# Designing a nanobody against a RelE/ParE family toxin

A lone tryptophan sits on a helix of our target, a type II toxin-antitoxin system RelE/ParE family toxin from Gammaproteobacteria. Its indole ring offers both a broad nonpolar face and a hydrogen bond donor.

Target sequence: MTRSDEYMNSLKAKLWQLLRQPKTGKARPELSPDIYSASVTSHIIFYRIHQKELQVIRILHARQDVTRHL

Starting nanobody: QVQLVETGGGLVQAGGSLRLSCVASGGTLSLIMVGWFRQAPGKERDFVAGINVDDGITYYQDSVKGRFTISRDNAKNTVYLQMNSLKPEDTAVYYCKAVFRVPGGGIELIPVWGRGTLVTVSS

In silico complex, binder last:
């Protein structure tokens, strides 16, 4: 299994977790009142919850400047 | 263009079975995950079951393990939810949800809901 395959498996598992319980991510009110984040290995999923819908905004490497990419 | 169509809902007696189908079409997008959720009256949508398209790994809510089976037809963009030993508490609108990936080097994902199909389980 390659590093990319391991990352994708971890990403999918985390997404299933968030789809089940969207509010288990970290609230990010400094970015927007409806934005959350969740860590997956060295990456962070940024998403919002709107009317029971989870919308993935972006997946960034943990060291990227969030304000430039959101 | 992205489309999700659920079929297979209906009225069934407790102890009976139904099979739901979700046909997912993403155009140029790659389908990576498909799941079923349900919403009973007055409740939020709850996860039921999910499947990864590439490796076939499945996930189940505890209350449906052993009764429901999610599967995918490898030759089609169709995901099934086989529901056995149905109970009145399984009554809900069942929604298919798909996650698509945009082709390319990035990780851009597009989640999409279907319109839902009603399952009514009578005692």
């Amino acid at each position: 299994m390659t590093r990319s395959d391991e990352y994708m498996n971890s990403l999918k598992a985390k997404l299933w977790q968030l789809l089940r319980q969207p509010k288990t991510g970290k609230a990010r009110p400094e970015l927007s009142p409806d934005i959350y984040s969740a860590s997956v290995t060295s990456h962070i999923i940024f998403y919002r919850i709107h009317q029971k819908e989870l919308q993935v905004i972006r997946i960034l490497h943990a060291r990227q400047d969030v304000t430039r990419h959101l | 263009q992205v489309q999700l169509v659920e079929t297979g809902g209906g009225l069934v007696q407790a102890g009976g079975s139904l099979r739901l189908s979700c046909v997912a079409s993403g155009g140029t997008l790659s389908l990576i995950m498909v799941g079923w959720f349900r919403q009973a009256p007055g409740k939020e949508r709850d996860f039921v079951a999910g499947i990864n398209v590439d490796d076939g790994i499945t996930y189940y809510q505890d209350s449906v393990k052993g009764r429901f089976t999610i599967s995918r037809d490898n030759a089609k963009n169709t995901v099934y939810l086989q529901m056995n030993s149905l109970k009145p508490e399984d009554t809900a609108v069942y929604y298919c949800k798909a996650v698509f990936r945009v082709p390319g080097g990035g990780i851009e994902l597009i989640p999409v809901w279907g319109r839902g199909t009603l399952v009514t389980v009578s005692s």

Every structure and outcome here is a computer prediction of binding, with nothing measured in a lab. Each candidate is made from, and compared with, the best design so far, called the parent. Substitutions are always in the nanobody, and numbering runs sequentially along each chain rather than following an antibody scheme.

## 1. What do M33L and D55Q do together?

Result: Predicted binding is weaker. The pair puts a branched side chain in CDR1 and removes a negative charge from CDR2. Neither design docks reliably, so contacts cannot explain the drop.

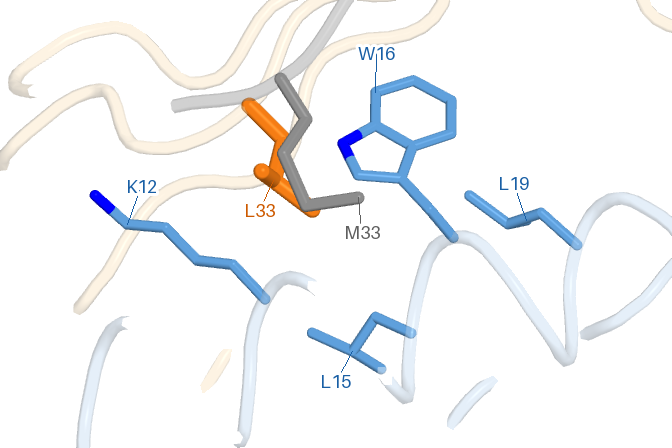
M33L near target Lys12, Leu15, Trp16 and Leu19, with the old side chain gray, the new one orange and target residues blue. In every panel, a dashed line is a polar contact in that particular model; the text counts only contacts that most of the models share.

## 2. How do G35R and Y59M fare?

Result: This candidate underperforms in silico. CDR1 gains a long, charged side chain and CDR2 loses an aromatic ring, but with no dependable pose the cause stays open.

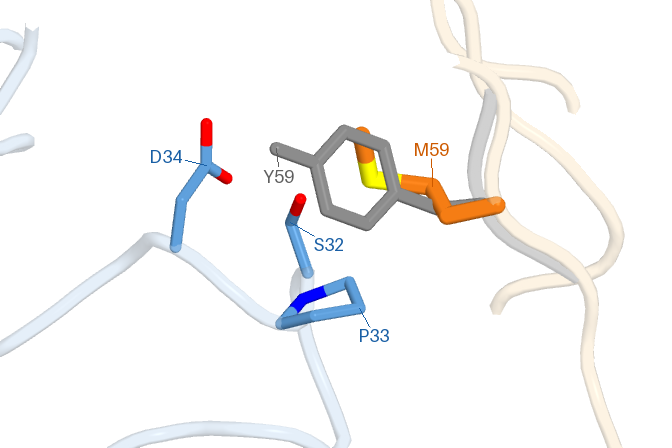
Y59M near target Ser32, Pro33 and Asp34, with the old binder laid onto the new pose.

## 3. What happens with L109S?

Result: Predicted binding is about the same, and the parent stays. Trading this CDR3 leucine for a small polar residue leaves the nanobody's placement uncertain.

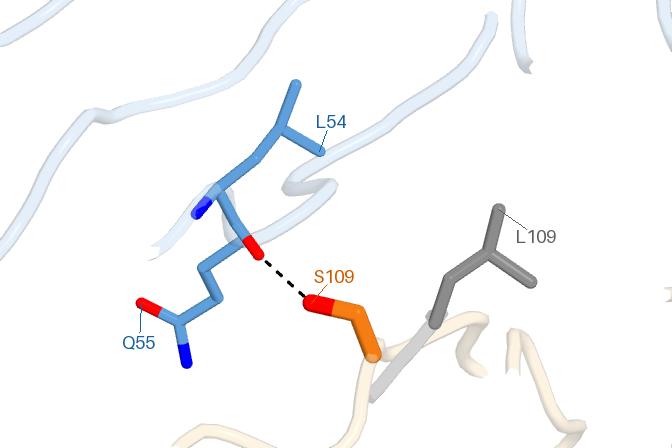
L109S near target Leu54 and Gln55, with the old binder laid onto the new pose.

## 4. What does G35F do?

Result: It is computed to be unfavorable. A ring in place of glycine might crowd its neighbors, though there is no trustworthy complex to check this against.

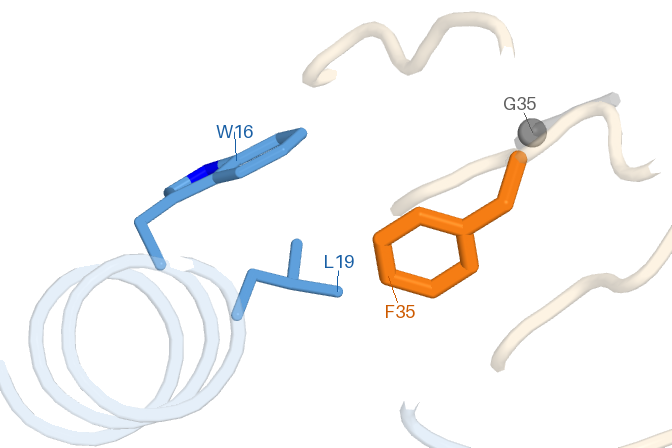
G35F near target Trp16 and Leu19, with the old binder laid onto the new pose.

## 5. How does E108I fare?

Result: Predicted binding is far stronger, and this candidate becomes the parent. A well-defined pose appears, with Ile108 of CDR3 resting against target Arg58.

That contact alone hardly explains the gain, since glutamate would seem a natural partner for arginine. Isoleucine does favor extended backbones, so it may help CDR3 lie alongside the target's strand.

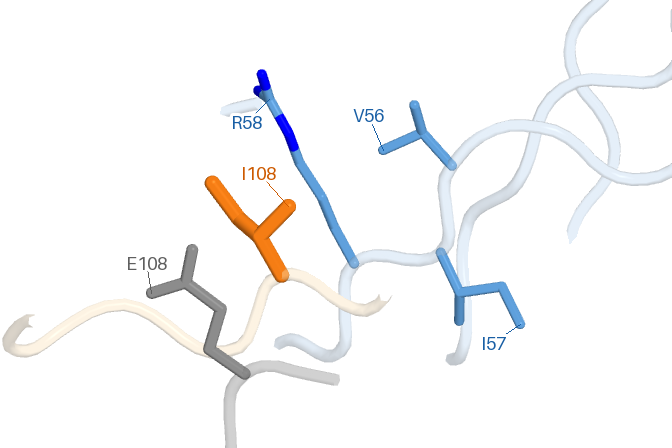
E108I beside target Val56, Ile57 and Arg58.

## 6. What is the effect of D55Y?

Result: It is expected to reduce affinity sharply. In the parent, Asp55 of CDR2 forms a salt bridge with target Lys12. Tyrosine cannot supply that charge, and the pose becomes uncertain, suggesting that the ion pair helps anchor the loop.

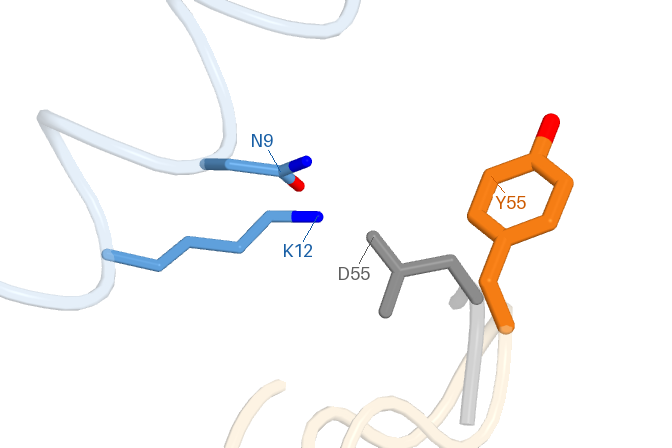
D55Y near target Asn9 and Lys12, with the candidate laid onto the parent's pose.

## 7. What happens with N52S?

Result: The candidate is a far poorer predicted binder. Nanobody Asn52 lies against target Lys12 and hydrogen bonds to target Trp16, the lone tryptophan. Serine is also polar but probably too short to do both jobs, and reliable docking is lost.

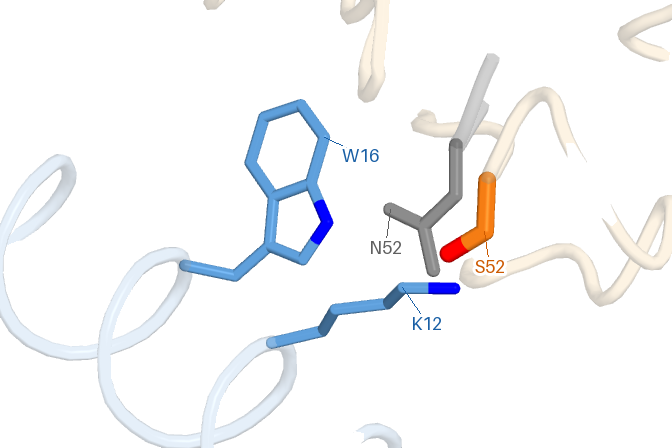
N52S beside target Lys12 and Trp16.

## 8. What do N52Y, I107P and L109G do together?

Result: Predicted binding is much weaker. In the parent, Ile107 and Leu109 make backbone hydrogen bonds with target Ile59 and Ile57, while packing against target Ile59 and Leu15, respectively.

Proline lacks a backbone NH, glycine removes a nonpolar side chain, and tyrosine replaces the amide that meets target Lys12 and Trp16. Any of these could explain why the candidate has no settled pose.

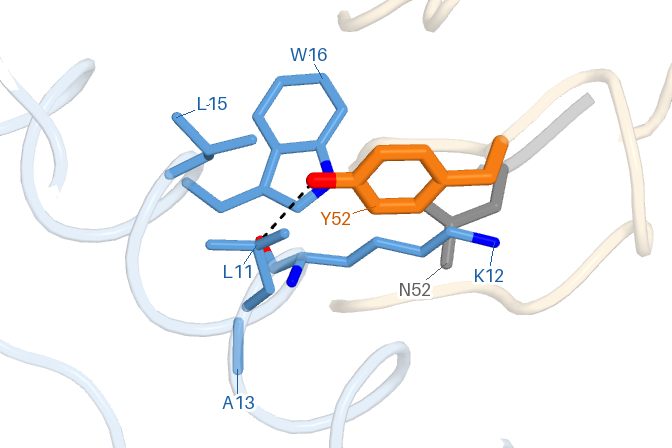
N52Y among target Lys12, Leu15, Trp16 and their neighbors.

## 9. How do G35A and N52D fare?

Result: They are computed to be strongly unfavorable. The parent's Gly35 only grazes target Trp16, while its Asn52 hydrogen bonds to that residue and contacts target Lys12. The added methyl group or the new charge may disturb this fit, as the pose is no longer dependable, but their effects cannot be separated.

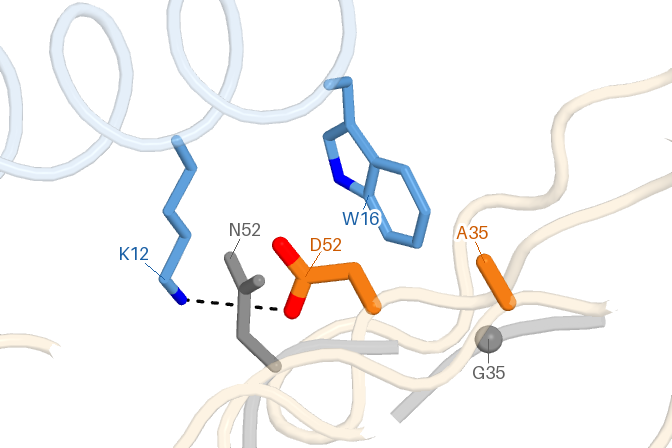
N52D and G35A near target Lys12 and Trp16.

## 10. What happens with M33S and P111Y?

Result: This candidate underperforms badly in silico. Nanobody Met33 covers target Leu15 and Trp16, and nanobody Pro111 nestles among target Leu19, Leu54, Gln55 and Ile57. Serine may cover too little, or tyrosine may need too much room. No convincing pose remains.

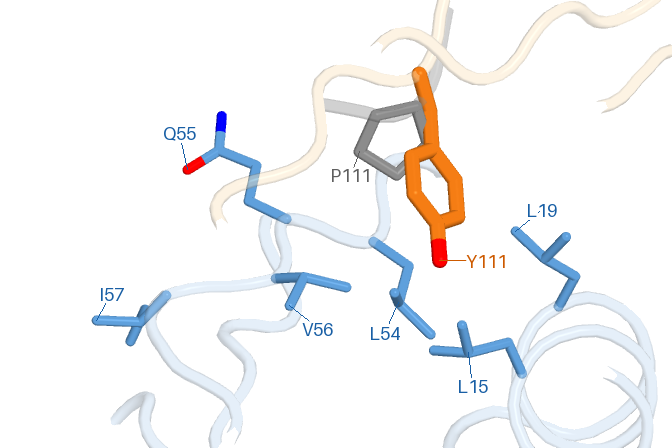
P111Y among target Leu15, Leu19 and the strand from Leu54 to Ile57.

## 11. What does K97R do?

Result: It is expected to enhance affinity and is carried forward. Lys97 of CDR3 leans on target Leu19, whereas arginine hydrogen bonds to the backbone of target Leu54. The charge is unchanged, so the benefit probably comes from arginine's longer reach and extra hydrogen bond donors.

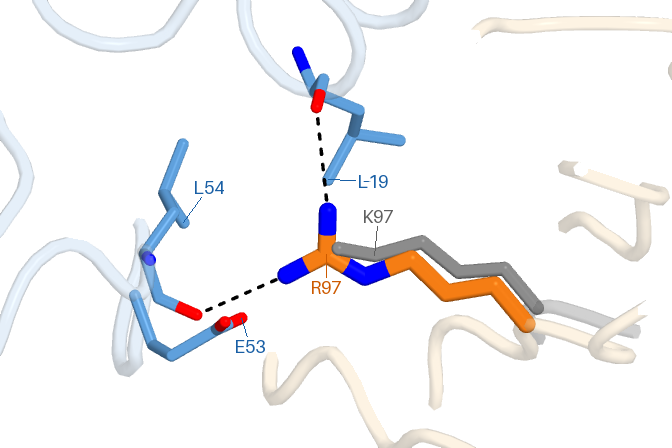
K97R beside target Leu19, Glu53 and Leu54.

## 12. What do M33L, I107R and P111V do together?

Result: They give a better predicted binder, which becomes the parent. Leu33 keeps methionine's contacts with target Leu15 and Trp16. Arg107 retains the backbone hydrogen bond to target Ile59 but gives up isoleucine's packing there.

Val111 keeps proline's contacts with target Leu54, Gln55 and Ile57, adding contact with target Leu19 and a backbone hydrogen bond to target Gln55. Elsewhere, nanobody Asp54 now touches target Lys12. Valine has the NH that proline lacks, making longer strand pairing a plausible explanation, although none of these substitutions is tested alone.

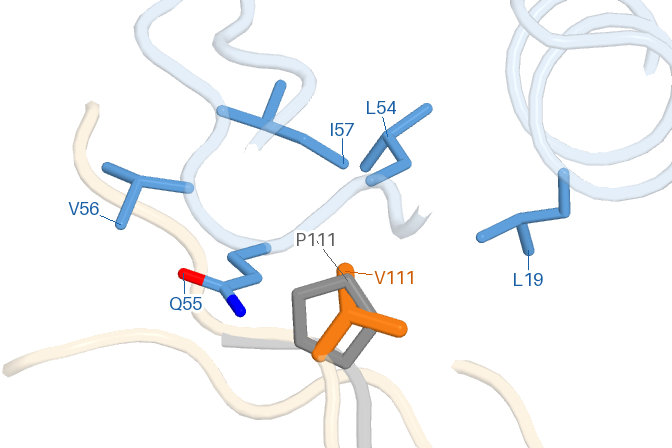
P111V beside target Leu19 and the strand from Leu54 to Ile57.

## 13. What is the effect of F100W?

Result: Predicted binding is essentially unchanged, so the parent stays. Neither ring at this CDR3 position makes lasting contact with the target, which may be why the extra bulk matters little.

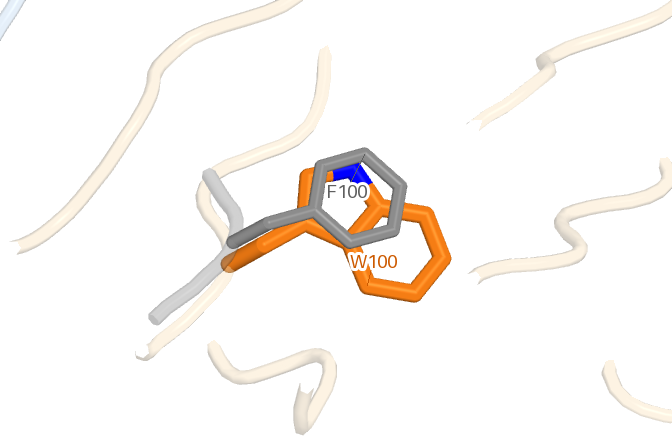
F100W, with no target residue close enough to draw.

## 14. How do I32F and F100W fare?

Result: The pair outperforms the parent in silico, and both are kept. Ile32 of CDR1 has no persistent target contact, but phenylalanine reaches Met8, Lys12 and Leu15 on the target helix. Nanobody Leu33 also gains contact with target Lys12.

Trp100 still does not engage the target and makes no clear difference alone, so the gain most likely comes from Phe32 covering more of the helix.

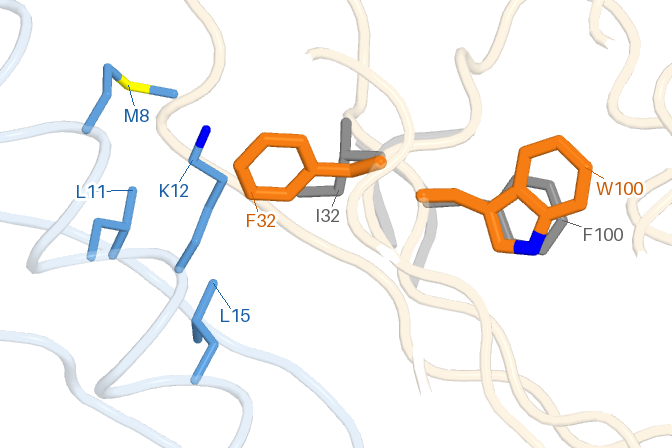
I32F and F100W, shown with target Met8, Leu11, Lys12 and Leu15.

## 15. What does Y59W do?

Result: Predicted binding is far weaker. Tyr59 of CDR2 sits against target Trp16, and with tryptophan in its place the nanobody loses its defined pose. The larger ring may not fit, or tyrosine's particular shape may matter; being aromatic is apparently not enough.

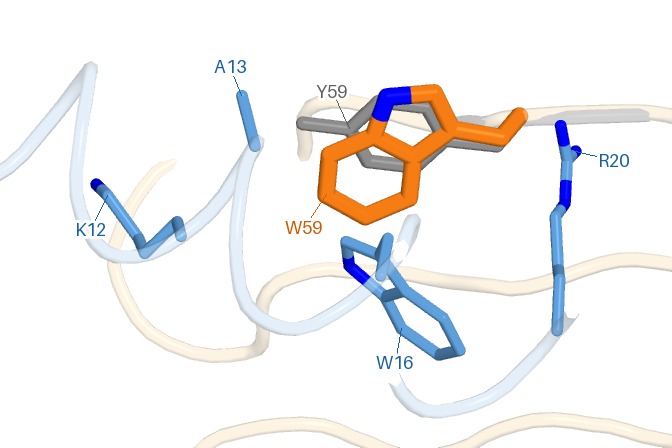
Y59W near target Lys12, Ala13, Trp16 and Arg20, with the candidate laid onto the parent's pose.

## 16. What happens with R97K and I110M?

Result: They are expected to reduce affinity greatly. In this parent, Arg97 hydrogen bonds to the backbones of target Leu19 and Leu54, forms a salt bridge with target Glu53 and packs against that same Leu19. Lysine keeps only the packing. Nanobody Ile110 brushes target Gln55 and Val56, while methionine finds no stable partner.

Nearby, nanobody Arg107 and Leu109 lose their backbone bonds to the target strand, and Leu109 trades contact with target Ile57 for target Val56. Arg97 may help hold CDR3 in register, though I110M could share the blame.

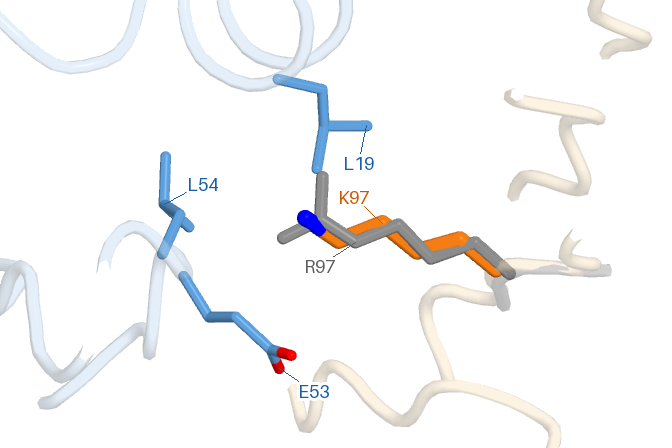
R97K beside target Leu19, Glu53 and Leu54.

## The best design

Candidate 14 is the best overall and a far better predicted binder than the start. It carries I32F, M33L, K97R, F100W, I107R, E108I and P111V.

Final sequence: QVQLVETGGGLVQAGGSLRLSCVASGGTLSLFLVGWFRQAPGKERDFVAGINVDDGITYYQDSVKGRFTISRDNAKNTVYLQMNSLKPEDTAVYYCRAVWRVPGGGRILIVVWGRGTLVTVSS

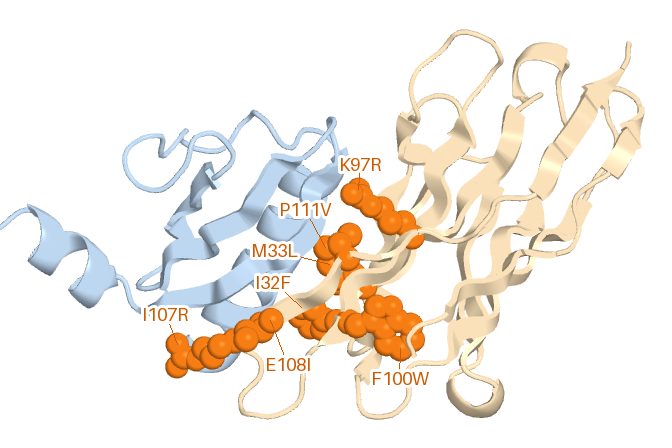
The final complex, with the target pale blue, the nanobody pale orange and side chains that differ from the start as orange spheres.

## What this target wants from a binder

Along the target helix, the predictions favor nonpolar cover. Nanobody Phe32 and Leu33 together span target Met8, Lys12, Leu15 and Trp16. Nanobody Tyr59 and framework Phe47 also meet that tryptophan, while nanobody Val99 and framework Phe37 cover target Leu19. Polar partners complete the fit: asparagine at binder position 52 for target Trp16, and aspartates at 54 and 55 for target Lys12.

Along the target strand, they favor an extended CDR3 whose positions 107, 109 and 111 pair backbone to backbone with target Ile59, Ile57 and Gln55. The preferred binder side chains are isoleucine rather than glutamate at 108, nonpolar ones at 109 and 111, and arginine at 97. That arginine reaches the target's backbone and its Glu53, which framework Trp113 also engages.

The predictions argue against losing the charge at binder position 55, replacing Asn52 or Tyr59, or adding bulk at 35. Proline or glycine in the pairing stretch also looks risky, though that evidence comes only from combined substitutions.